# Mutating a nanobody against an ArnR1-like winged helix-turn-helix protein

The target is the ArnR1-like winged helix-turn-helix domain-containing protein from Thermocladium.

Target sequence: MRDSKKKRSRIEIIADILKYLDNNGCSRPTRMSTALNLSYDKLMDYVKELAAKGMIETNIEGICITSRGLQFLREYIRWSSFAKSFGIDI

Starting nanobody, numbered sequentially along the chain: QVQLQESGGGLVQAGGSLRLSCAASGNISGIWYMGWYRQAPGKEREFVAGISDVGTNYADSVKGRFTISRDNAKNTVYLQMNSLKPEDTAVYYCAAALKSSDSDYWGQGTQVTVSS

The predicted pose of the binder on its target:
Amino acid sequence: MRDSKKKRSRIEIIADILKYLDNNGCSRPTRMSTALNLSYDKLMDYVKELAAKGMIETNIEGICITSRGLQFLREYIRWSSFAKSFGIDI
Amino acid sequence: QVQLQESGGGLVQAGGSLRLSCAASGNISGIWYMGWYRQAPGKEREFVAGISDVGTNYADSVKGRFTISRDNAKNTVYLQMNSLKPEDTAVYYCAAALKSSDSDYWGQGTQVTVSS
């Protein structure tokens, strides 16, 4: 059986990426891949998408969260916490 | 360790073109990002263009005029500079970042001079 508790939804993975960057600052891909339990290729797929949306950027220091990414993260956390108070995981 | 060697700099008239090259050697399999930076006299080093496994990005001042590309077979990154302006005059540096380390590697720089 999948352990659906271990398999994260797409939005949960995006939030985990943004939380990691908010907590750690600009970060290199290998440490992110390990910490987020994503293969390098999977992580790069998410990073490409988030960069195209302006939620992260890449530079010499690594993968970095932007103000748009921070805004999304804050709203997600508020909504997720609110939903959880009703027993709904998002 | 990564070694970076720039080439292709020189003197060119405004409106002209140059192509910079940056060849990487050493432990190059760890590189995920390479970029070009420039520093004019009396100014701070500024970002020009970057390329990584996720794509390319450019400083606003060079968009549409400069193109970064890489040849993975040669472990070389290029900066095609078109429609050059006197304000593009600077020492251009190649830089590389590794996937797993906070260490950055830099070339010695190559002078680009754009005369009016």
């Amino acid at each position: 059986m999948r352990d659906s508790k271990k398999k994260r939804s797409r939005i949960e993975i995006i939030a985990d990426i943004l939380k990691y960057l908010d907590n750690n600052g600009c970060s290199r891909p290998t440490r992110m891949s390990t910490a987020l339990n994503l293969s390098y290729d999977k992580l790069m797929d998410y990073v490409k998408e988030l960069a195209a949306k302006g939620m992260i950027e890449t530079n010499i220091e690594g993968i970095c969260i932007t103000s748009r990414g921070l805004q999304f993260l804050r709203e997600y956390i508020r909504w997720s916490s609110f939903a959880k108070s009703f027993g709904i995981d998002i | 360790q990564v070694q970076l060697q720039e080439s292709g700099g020189g003197l060119v008239q405004a409106g002209g073109s140059l192509r910079l090259s940056c060849a990487a050697s050493g432990n190059i399999s760890g590189i995920w990002y390479m970029g070009w930076y420039r520093q004019a006299p009396g100014k701070e080093r500024e970002f020009v263009a970057g390329i990584s496994d996720v794509g390319t990005n450019y400083a606003d001042s060079v968009k549409g005029r400069f193109t970064i590309s890489r040849d993975n077979a040669k472990n070389t990154v290029y900066l095609q500079m078109n429609s050059l302006k006197p304000e593009d005059t600077a020492v251009y540096y190649c830089a590389a970042a590794l996937k797993s380390s906070d260490s950055d590697y830099w070339g010695q720089g190559t002078q680009v001079t754009v005369s009016s």

All structures and effects described here come from computational prediction, and none has been measured.

## Y33L/D102W

In the nanobody's CDR1, Y33 lies against the target's N59 and I60, while in CDR3 the backbone of D102 hydrogen-bonds to the target's R28. Replacing them with leucine and tryptophan gives a mutant that scores below the starting design, which remains the running best.

L33 touches the target's T58 and N59 but no longer I60, and W102 finds no lasting contact. Either the missing ring or the missing hydrogen bond could be responsible.

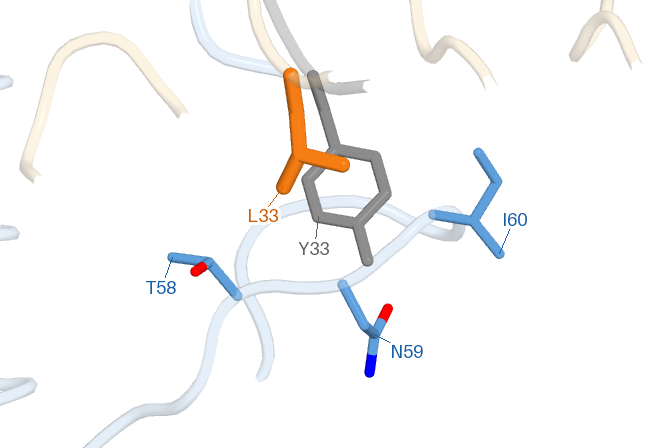
Y33L beside target residues T58, N59 and I60, with the old side chain in gray, the new one in orange and the target's residues in blue. Only one of the repeated predictions is pictured each time, with dashes for its possible hydrogen bonds; a bond that most other predictions lack is treated as absent in the text.

## S100D

S100, in CDR3, rests against the target's T30. An aspartate here leaves predicted binding about the same, so it is not carried forward.

D100 touches T30 just as serine does. The added negative charge apparently finds no useful partner in this setting.

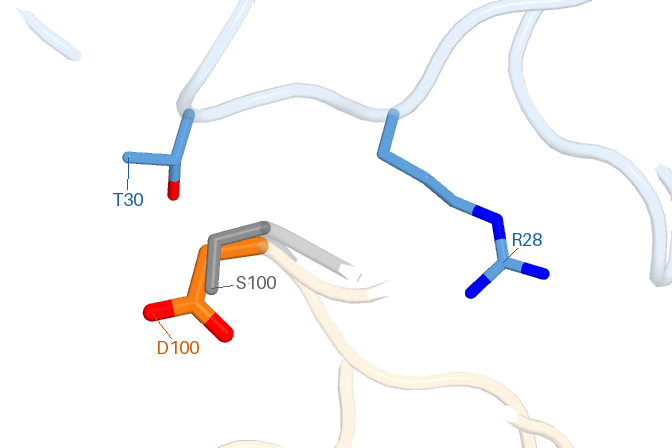
S100D with the target's R28 and T30.

## A97V

The methyl group of A97 in CDR3 meets the target's I60. Enlarging it to valine is expected to reduce affinity, and alanine stays.

V97 reaches the target's R28 as well as I60. Elsewhere, the nanobody's S52 gains a hydrogen bond to T58 and its W106 touches I60, but its V54 loses the target's M44. The extra bulk may shift the nanobody into a less favorable fit despite these additions.

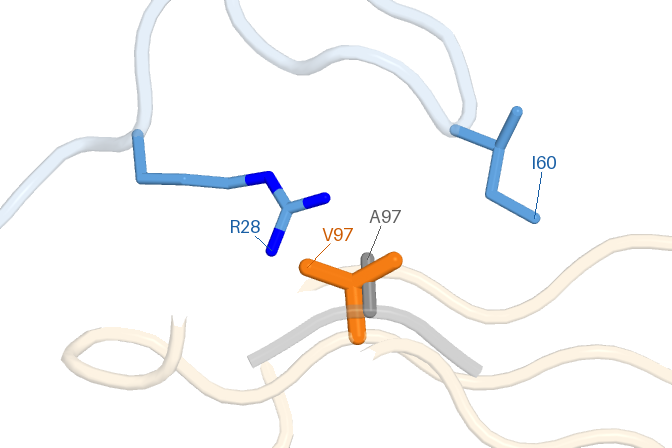
A97V with the target's R28 and I60.

## K99W

K99 in CDR3 lies against the target's Y40 and forms a backbone-to-backbone hydrogen bond with T30. The tryptophan mutant is predicted to bind worse and is set aside.

W99 touches the target's P29 and Y40, but the backbone bond disappears. The nanobody's D102 gains a salt bridge to R31, while its V54 loses M44. A rigid ring may suit this spot less well than lysine's slender, flexible chain.

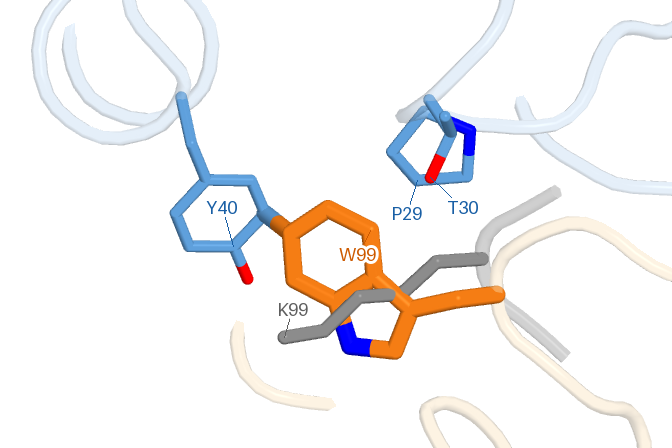
K99W with the target's P29, T30 and Y40.

## D53T/K99L

D53 in CDR2 packs against the target's Y40 and hydrogen-bonds to it. This mutant makes it a threonine and puts leucine at K99, which also touches Y40 and bonds to T30. It scores below the running best, and neither mutation is kept.

T53 only grazes the target's Y40, M44 and K48, and the nanobody's V54 again loses M44. L99 preserves the backbone bond to T30 and contacts P29 and Y40. The cost could come from the lost aspartate contacts, the missing lysine or both.

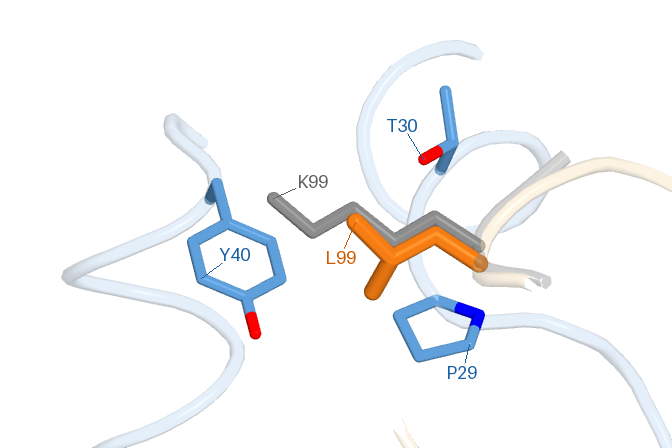
K99L with the target's P29, T30 and Y40.

## Y33H/L98T

Histidine replaces the nanobody's Y33, next to the target's N59 and I60, and threonine replaces L98, whose backbone in CDR3 bonds to R28. Expected affinity is essentially unchanged, and the starting design remains the running best.

H33 touches only N59, and T98 keeps the bond to R28, which needs no particular side chain. The nanobody's framework residue Y37 gains a hydrogen bond to the I60 backbone, and its K99 gains another to T30. These may offset the lost packing, or histidine's flat ring may be an adequate substitute for tyrosine's.

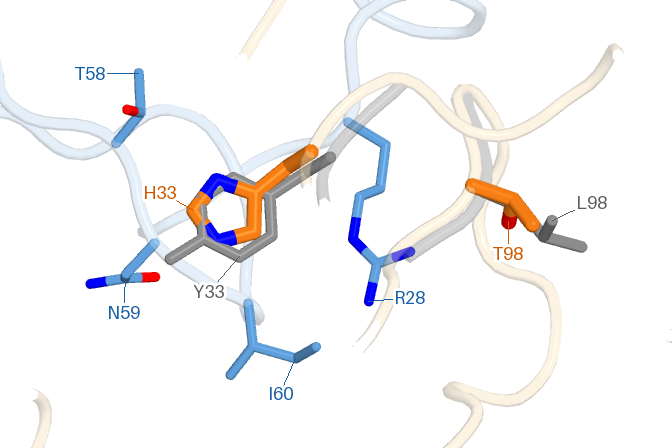
Y33H and L98T with the target's R28, T58, N59 and I60.

## A97Y

The nanobody's A97, whose partner is the target's I60, now becomes a much larger tyrosine. Predicted binding is worse, so the mutation is dropped.

Y97 touches the target's R28, I60 and G62 and hydrogen-bonds to the N59 backbone, but its neighbors rearrange. The nanobody's W32 leaves G62 for Y40 and M44, and its Y33 picks up T58. Its V54 loses M44, and its L98 loses the bond to R28. Together with valine, this suggests that position 97 has little room to spare.

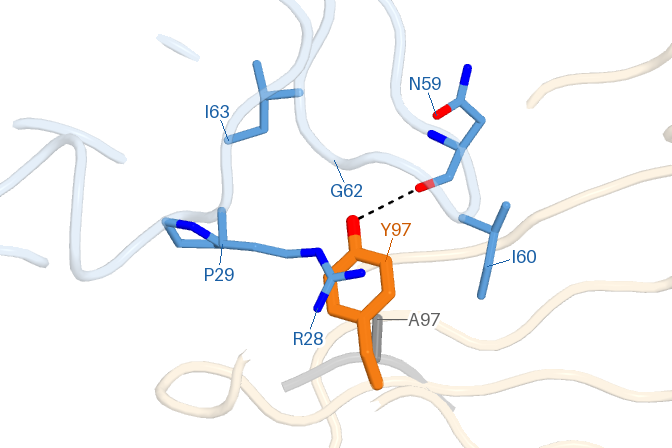
A97Y with the target's R28, P29, N59, I60, G62 and I63.

## G55Q

G55 in CDR2 has no side chain and makes no consistent contact with the target. Glutamine here is expected to enhance affinity, and this mutant becomes the running best.

Q55 lies along the target's E57 and T58, hydrogen-bonding to both the backbone and the side chain of T58. The nanobody's S52 also gains a bond to T58. An amide can both donate and accept hydrogen bonds, so it probably suits the polar groups on this strand, and it arrives without sacrificing an existing contact.

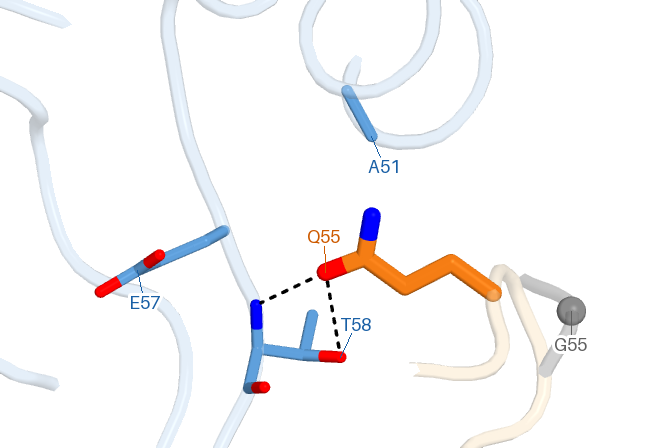
G55Q with the target's A51, E57 and T58.

## Q55N/N57P

In CDR2, the newly added Q55 touches the target's E57 and bonds to T58, and N57 bonds to the T58 backbone. With asparagine and proline in their places, the mutant scores level with the running best, so Q55 and N57 stay.

N55 retains a hydrogen bond to T58, but P57 hardly reaches it, and the nanobody's S52 loses its bond. The contacts do not explain why this thinner network costs nothing apparent.

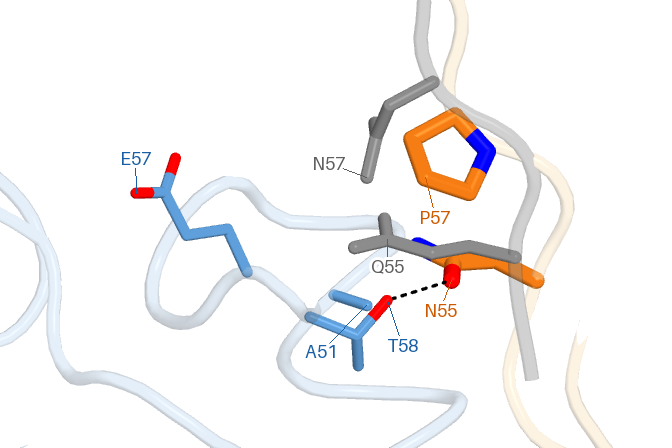
Q55N and N57P with the target's A51, E57 and T58.

## L98V/S100P

In CDR3, L98 bonds through its backbone to the target's R28, and S100 touches T30. Changing them to valine and proline is expected to reduce affinity, and both are discarded.

P100 still touches T30, but V98 has no stable contact. The nanobody also loses packing between its W32 and I63, its Q55 and T58, and its A97 and I60. Both new residues restrict the backbone, so the loop may be reshaped. Since similarly branched threonine was tolerated at 98, proline is a plausible but unproven cause.

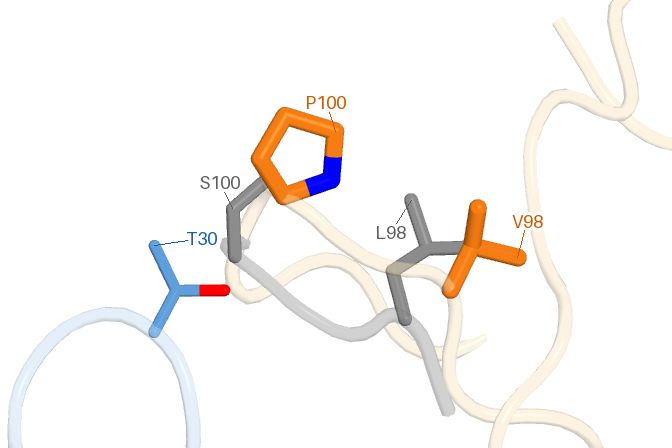
S100P and L98V with the target's T30, the old nanobody laid onto the new pose.

## W32F/L98D

W32 in CDR1 sits against the target's P29, T58, G62 and I63, and the nanobody's L98 offers its backbone to R28. The mutant with phenylalanine and aspartate is predicted to bind better, and takes over as the running best with Q55 retained.

F32 covers the same patch with a smaller ring, and D98 keeps the backbone bond. The nanobody's Y33 now reaches T58, and its K99 gains packing on P29 and a further bond to T30. Meanwhile, its D53 loses the bond to Y40 and its Q55 no longer packs against T58.

The smaller ring may let the loops settle closer, and aspartate may be favored near the positive R28, although no salt bridge appears between them. Neither mutation can be credited alone.

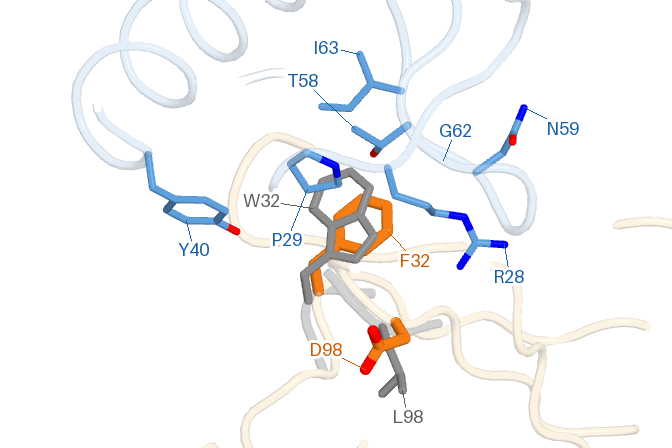
W32F and L98D with the target's R28, P29, Y40, T58, N59, G62 and I63.

## S100D with F32, Q55 and D98

In the running best, the nanobody's S100 both touches and hydrogen-bonds to the target's T30. Aspartate in this setting makes no clear difference to predicted affinity, and serine is retained.

D100 still touches T30 but trades that hydrogen bond for a salt bridge and a backbone bond to the target's R31. The nanobody's Y37 loses I60. Gains and losses may cancel, and an exposed salt bridge often adds little because water already satisfies both charges.

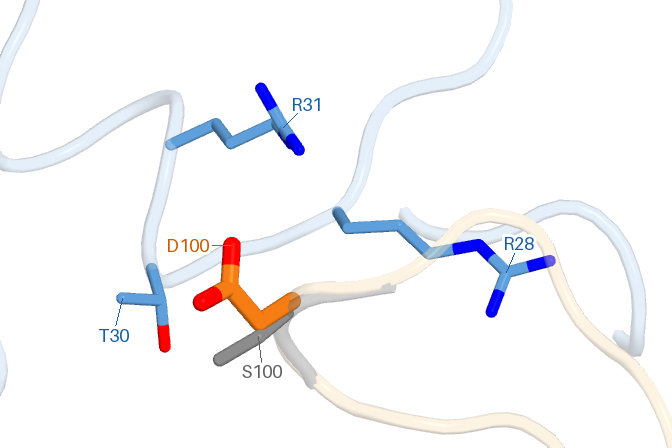
S100D with the target's R28, T30 and R31.

## Y33N/S100K

The nanobody's Y33 now spans the target's T58, N59 and I60, while its S100 bonds to T30. With asparagine and lysine at these positions, the mutant scores far below the running best and is rejected.

N33 touches only N59, and K100 contacts T30 without the hydrogen bond. Losing the broad ring probably hurts, and lysine may also be unwelcome near the target's positively charged R28 and R31.

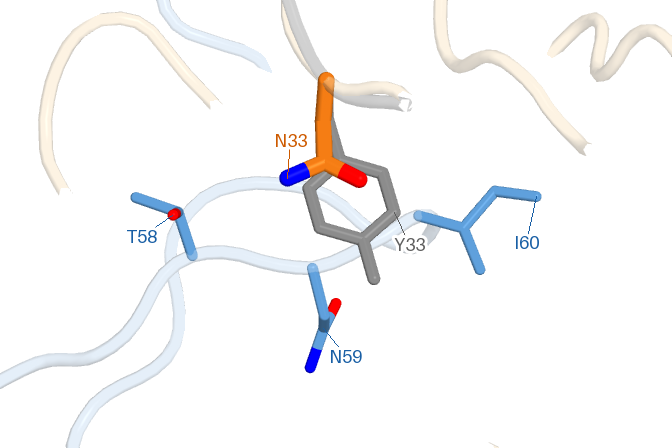
Y33N with the target's T58, N59 and I60.

## S103D

S103 in CDR3 only brushes the target's R28. An aspartate is predicted to bind about equally well and is not adopted.

D103 remains just as peripheral. It seems too far from the arginine for the opposite charges to matter much.

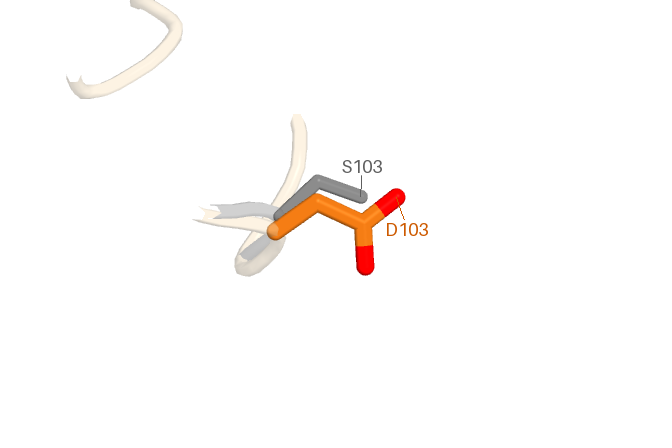
S103D, with no target residue close enough to be drawn.

## Y33A/S103T

Alanine replaces the nanobody's Y33, removing the ring that lies on the target's T58, N59 and I60, and threonine replaces S103 on the fringe of R28. The pair is expected to reduce affinity sharply, leaving the running best as it is.

A33 scarcely reaches N59 and I60, and T103 stays marginal. The nanobody's K99 loses a bond to T30, and its D104 loses contact with I60. Since position 103 tolerated aspartate, the missing ring is the likelier cause. Of the mutants at 33, only the one with aromatic histidine held level, though each carried another mutation.

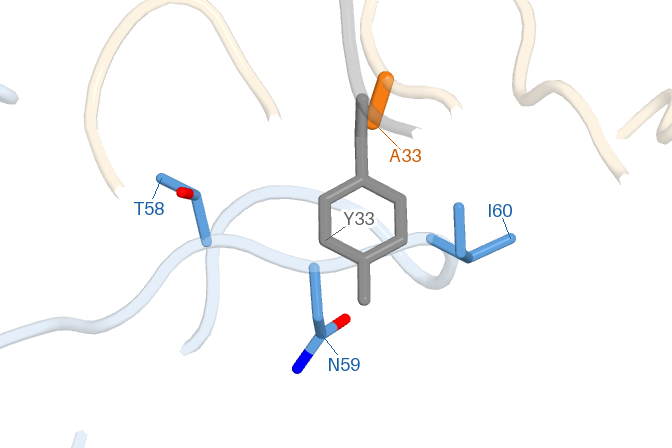
Y33A with the target's T58, N59 and I60.

## Q55S/K99Y

The nanobody's Q55 touches the target's E57 and bonds to T58, while its K99 packs against P29 and Y40 and bonds to T30. Serine and tyrosine in their places are predicted to bind worse, and neither is carried forward.

S55 keeps the bonds to T58 but loses E57. Y99 leaves T30 and Y40, lying instead against R28, P29, T58 and G62 and bonding to the backbones of N59 and G62. The nanobody's S100 also loses its bond to T30. The new contacts probably fail to make up for that lost anchor, although serine may share the blame.

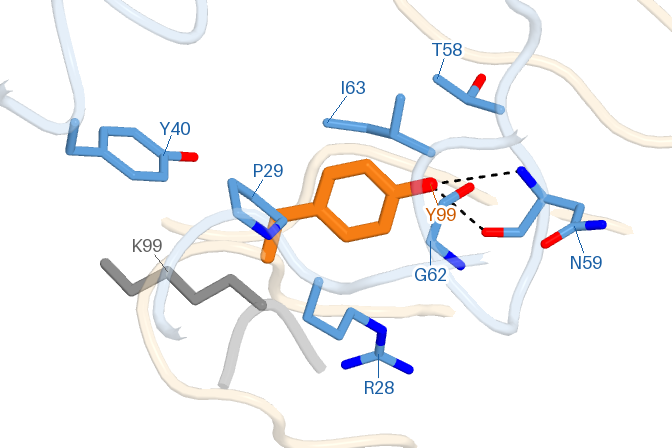
K99Y with the target's R28, P29, Y40, T58, N59, G62 and I63.

## S52Q

S52 in CDR2 hydrogen-bonds to the target's T58. Lengthening it to glutamine yields a mutant predicted to bind much worse, so serine stays.

Q52 presses against T58 without the bond. The nanobody's V54 loses the target's V47 and T58, and its Q55 loses E57. The longer side chain likely pushes CDR2 away from the surface, so the residue that helped in the vacant space at 55 is a poor fit here.

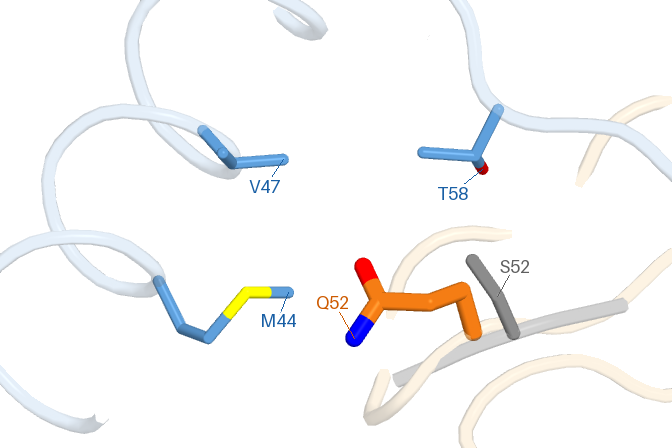
S52Q with the target's M44, V47 and T58.

## F32M

The nanobody's F32 covers the target's P29, T58, G62 and I63. With methionine, the mutant scores on a par with the running best, and phenylalanine is kept.

M32 holds P29, T58 and G62 but misses I63, and the nanobody's N57 loses its bond to the T58 backbone. This patch appears to accept a sizable hydrophobic side chain whether or not it is aromatic.

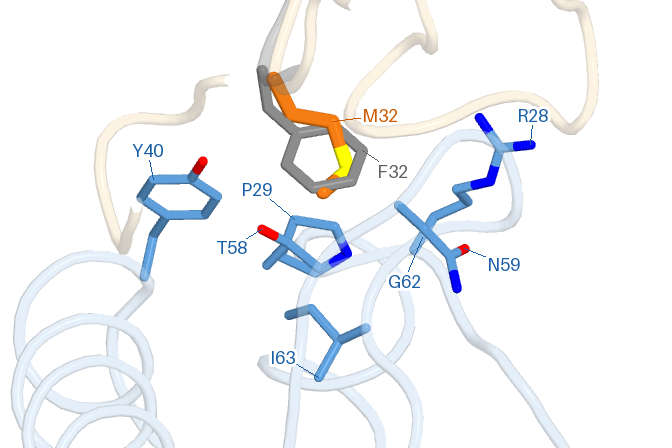
F32M with the target's R28, P29, Y40, T58, N59, G62 and I63.

## The resulting design

The best design overall is W32F/G55Q/L98D. It is predicted to bind far better than the starting nanobody, with a confidently modelled interface.

Final sequence: QVQLQESGGGLVQAGGSLRLSCAASGNISGIFYMGWYRQAPGKEREFVAGISDVQTNYADSVKGRFTISRDNAKNTVYLQMNSLKPEDTAVYYCAAADKSSDSDYWGQGTQVTVSS

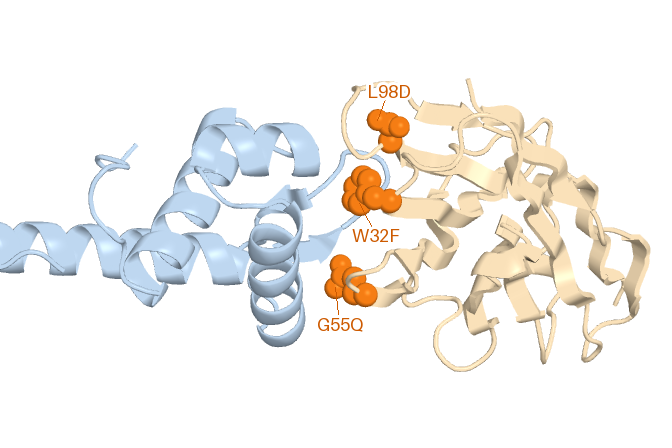
The whole final complex, with the target in pale blue, the nanobody in pale orange and the side chains that differ from the start as orange spheres.

## What this target wants from a binder

The predictions favor hydrophobic cover for the target's P29, T58, G62 and I63, supplied by phenylalanine or about equally by methionine at nanobody position 32. They also favor an aromatic ring at 33, along the target's T58 to I60. The nanobody's Y37 and a small A97 help enclose I60.

Around the target's T58, the preferred CDR2 has a small serine at 52 and a hydrogen-bonding side chain such as glutamine at 55. Its N57 adds a bond that seems dispensable, and its V54 rests on T58 and the helix residues V47 and K48.

At the target's R28 to T30, the predictions favor preserving the shape of CDR3. The backbones of its D98 and S101 bond to R28, its D104 supplies a salt bridge, and its K99 and S100 hold T30. Every mutant that replaced K99 scored lower, while adding negative charge at 100 or 103 brought no clear benefit.

The changes to avoid, by these predictions, are extra bulk at nanobody positions 52 and 97, small or nonaromatic residues at 33, and large rings at 99. A new contact is most promising where it uses vacant space and leaves the neighboring loops in place.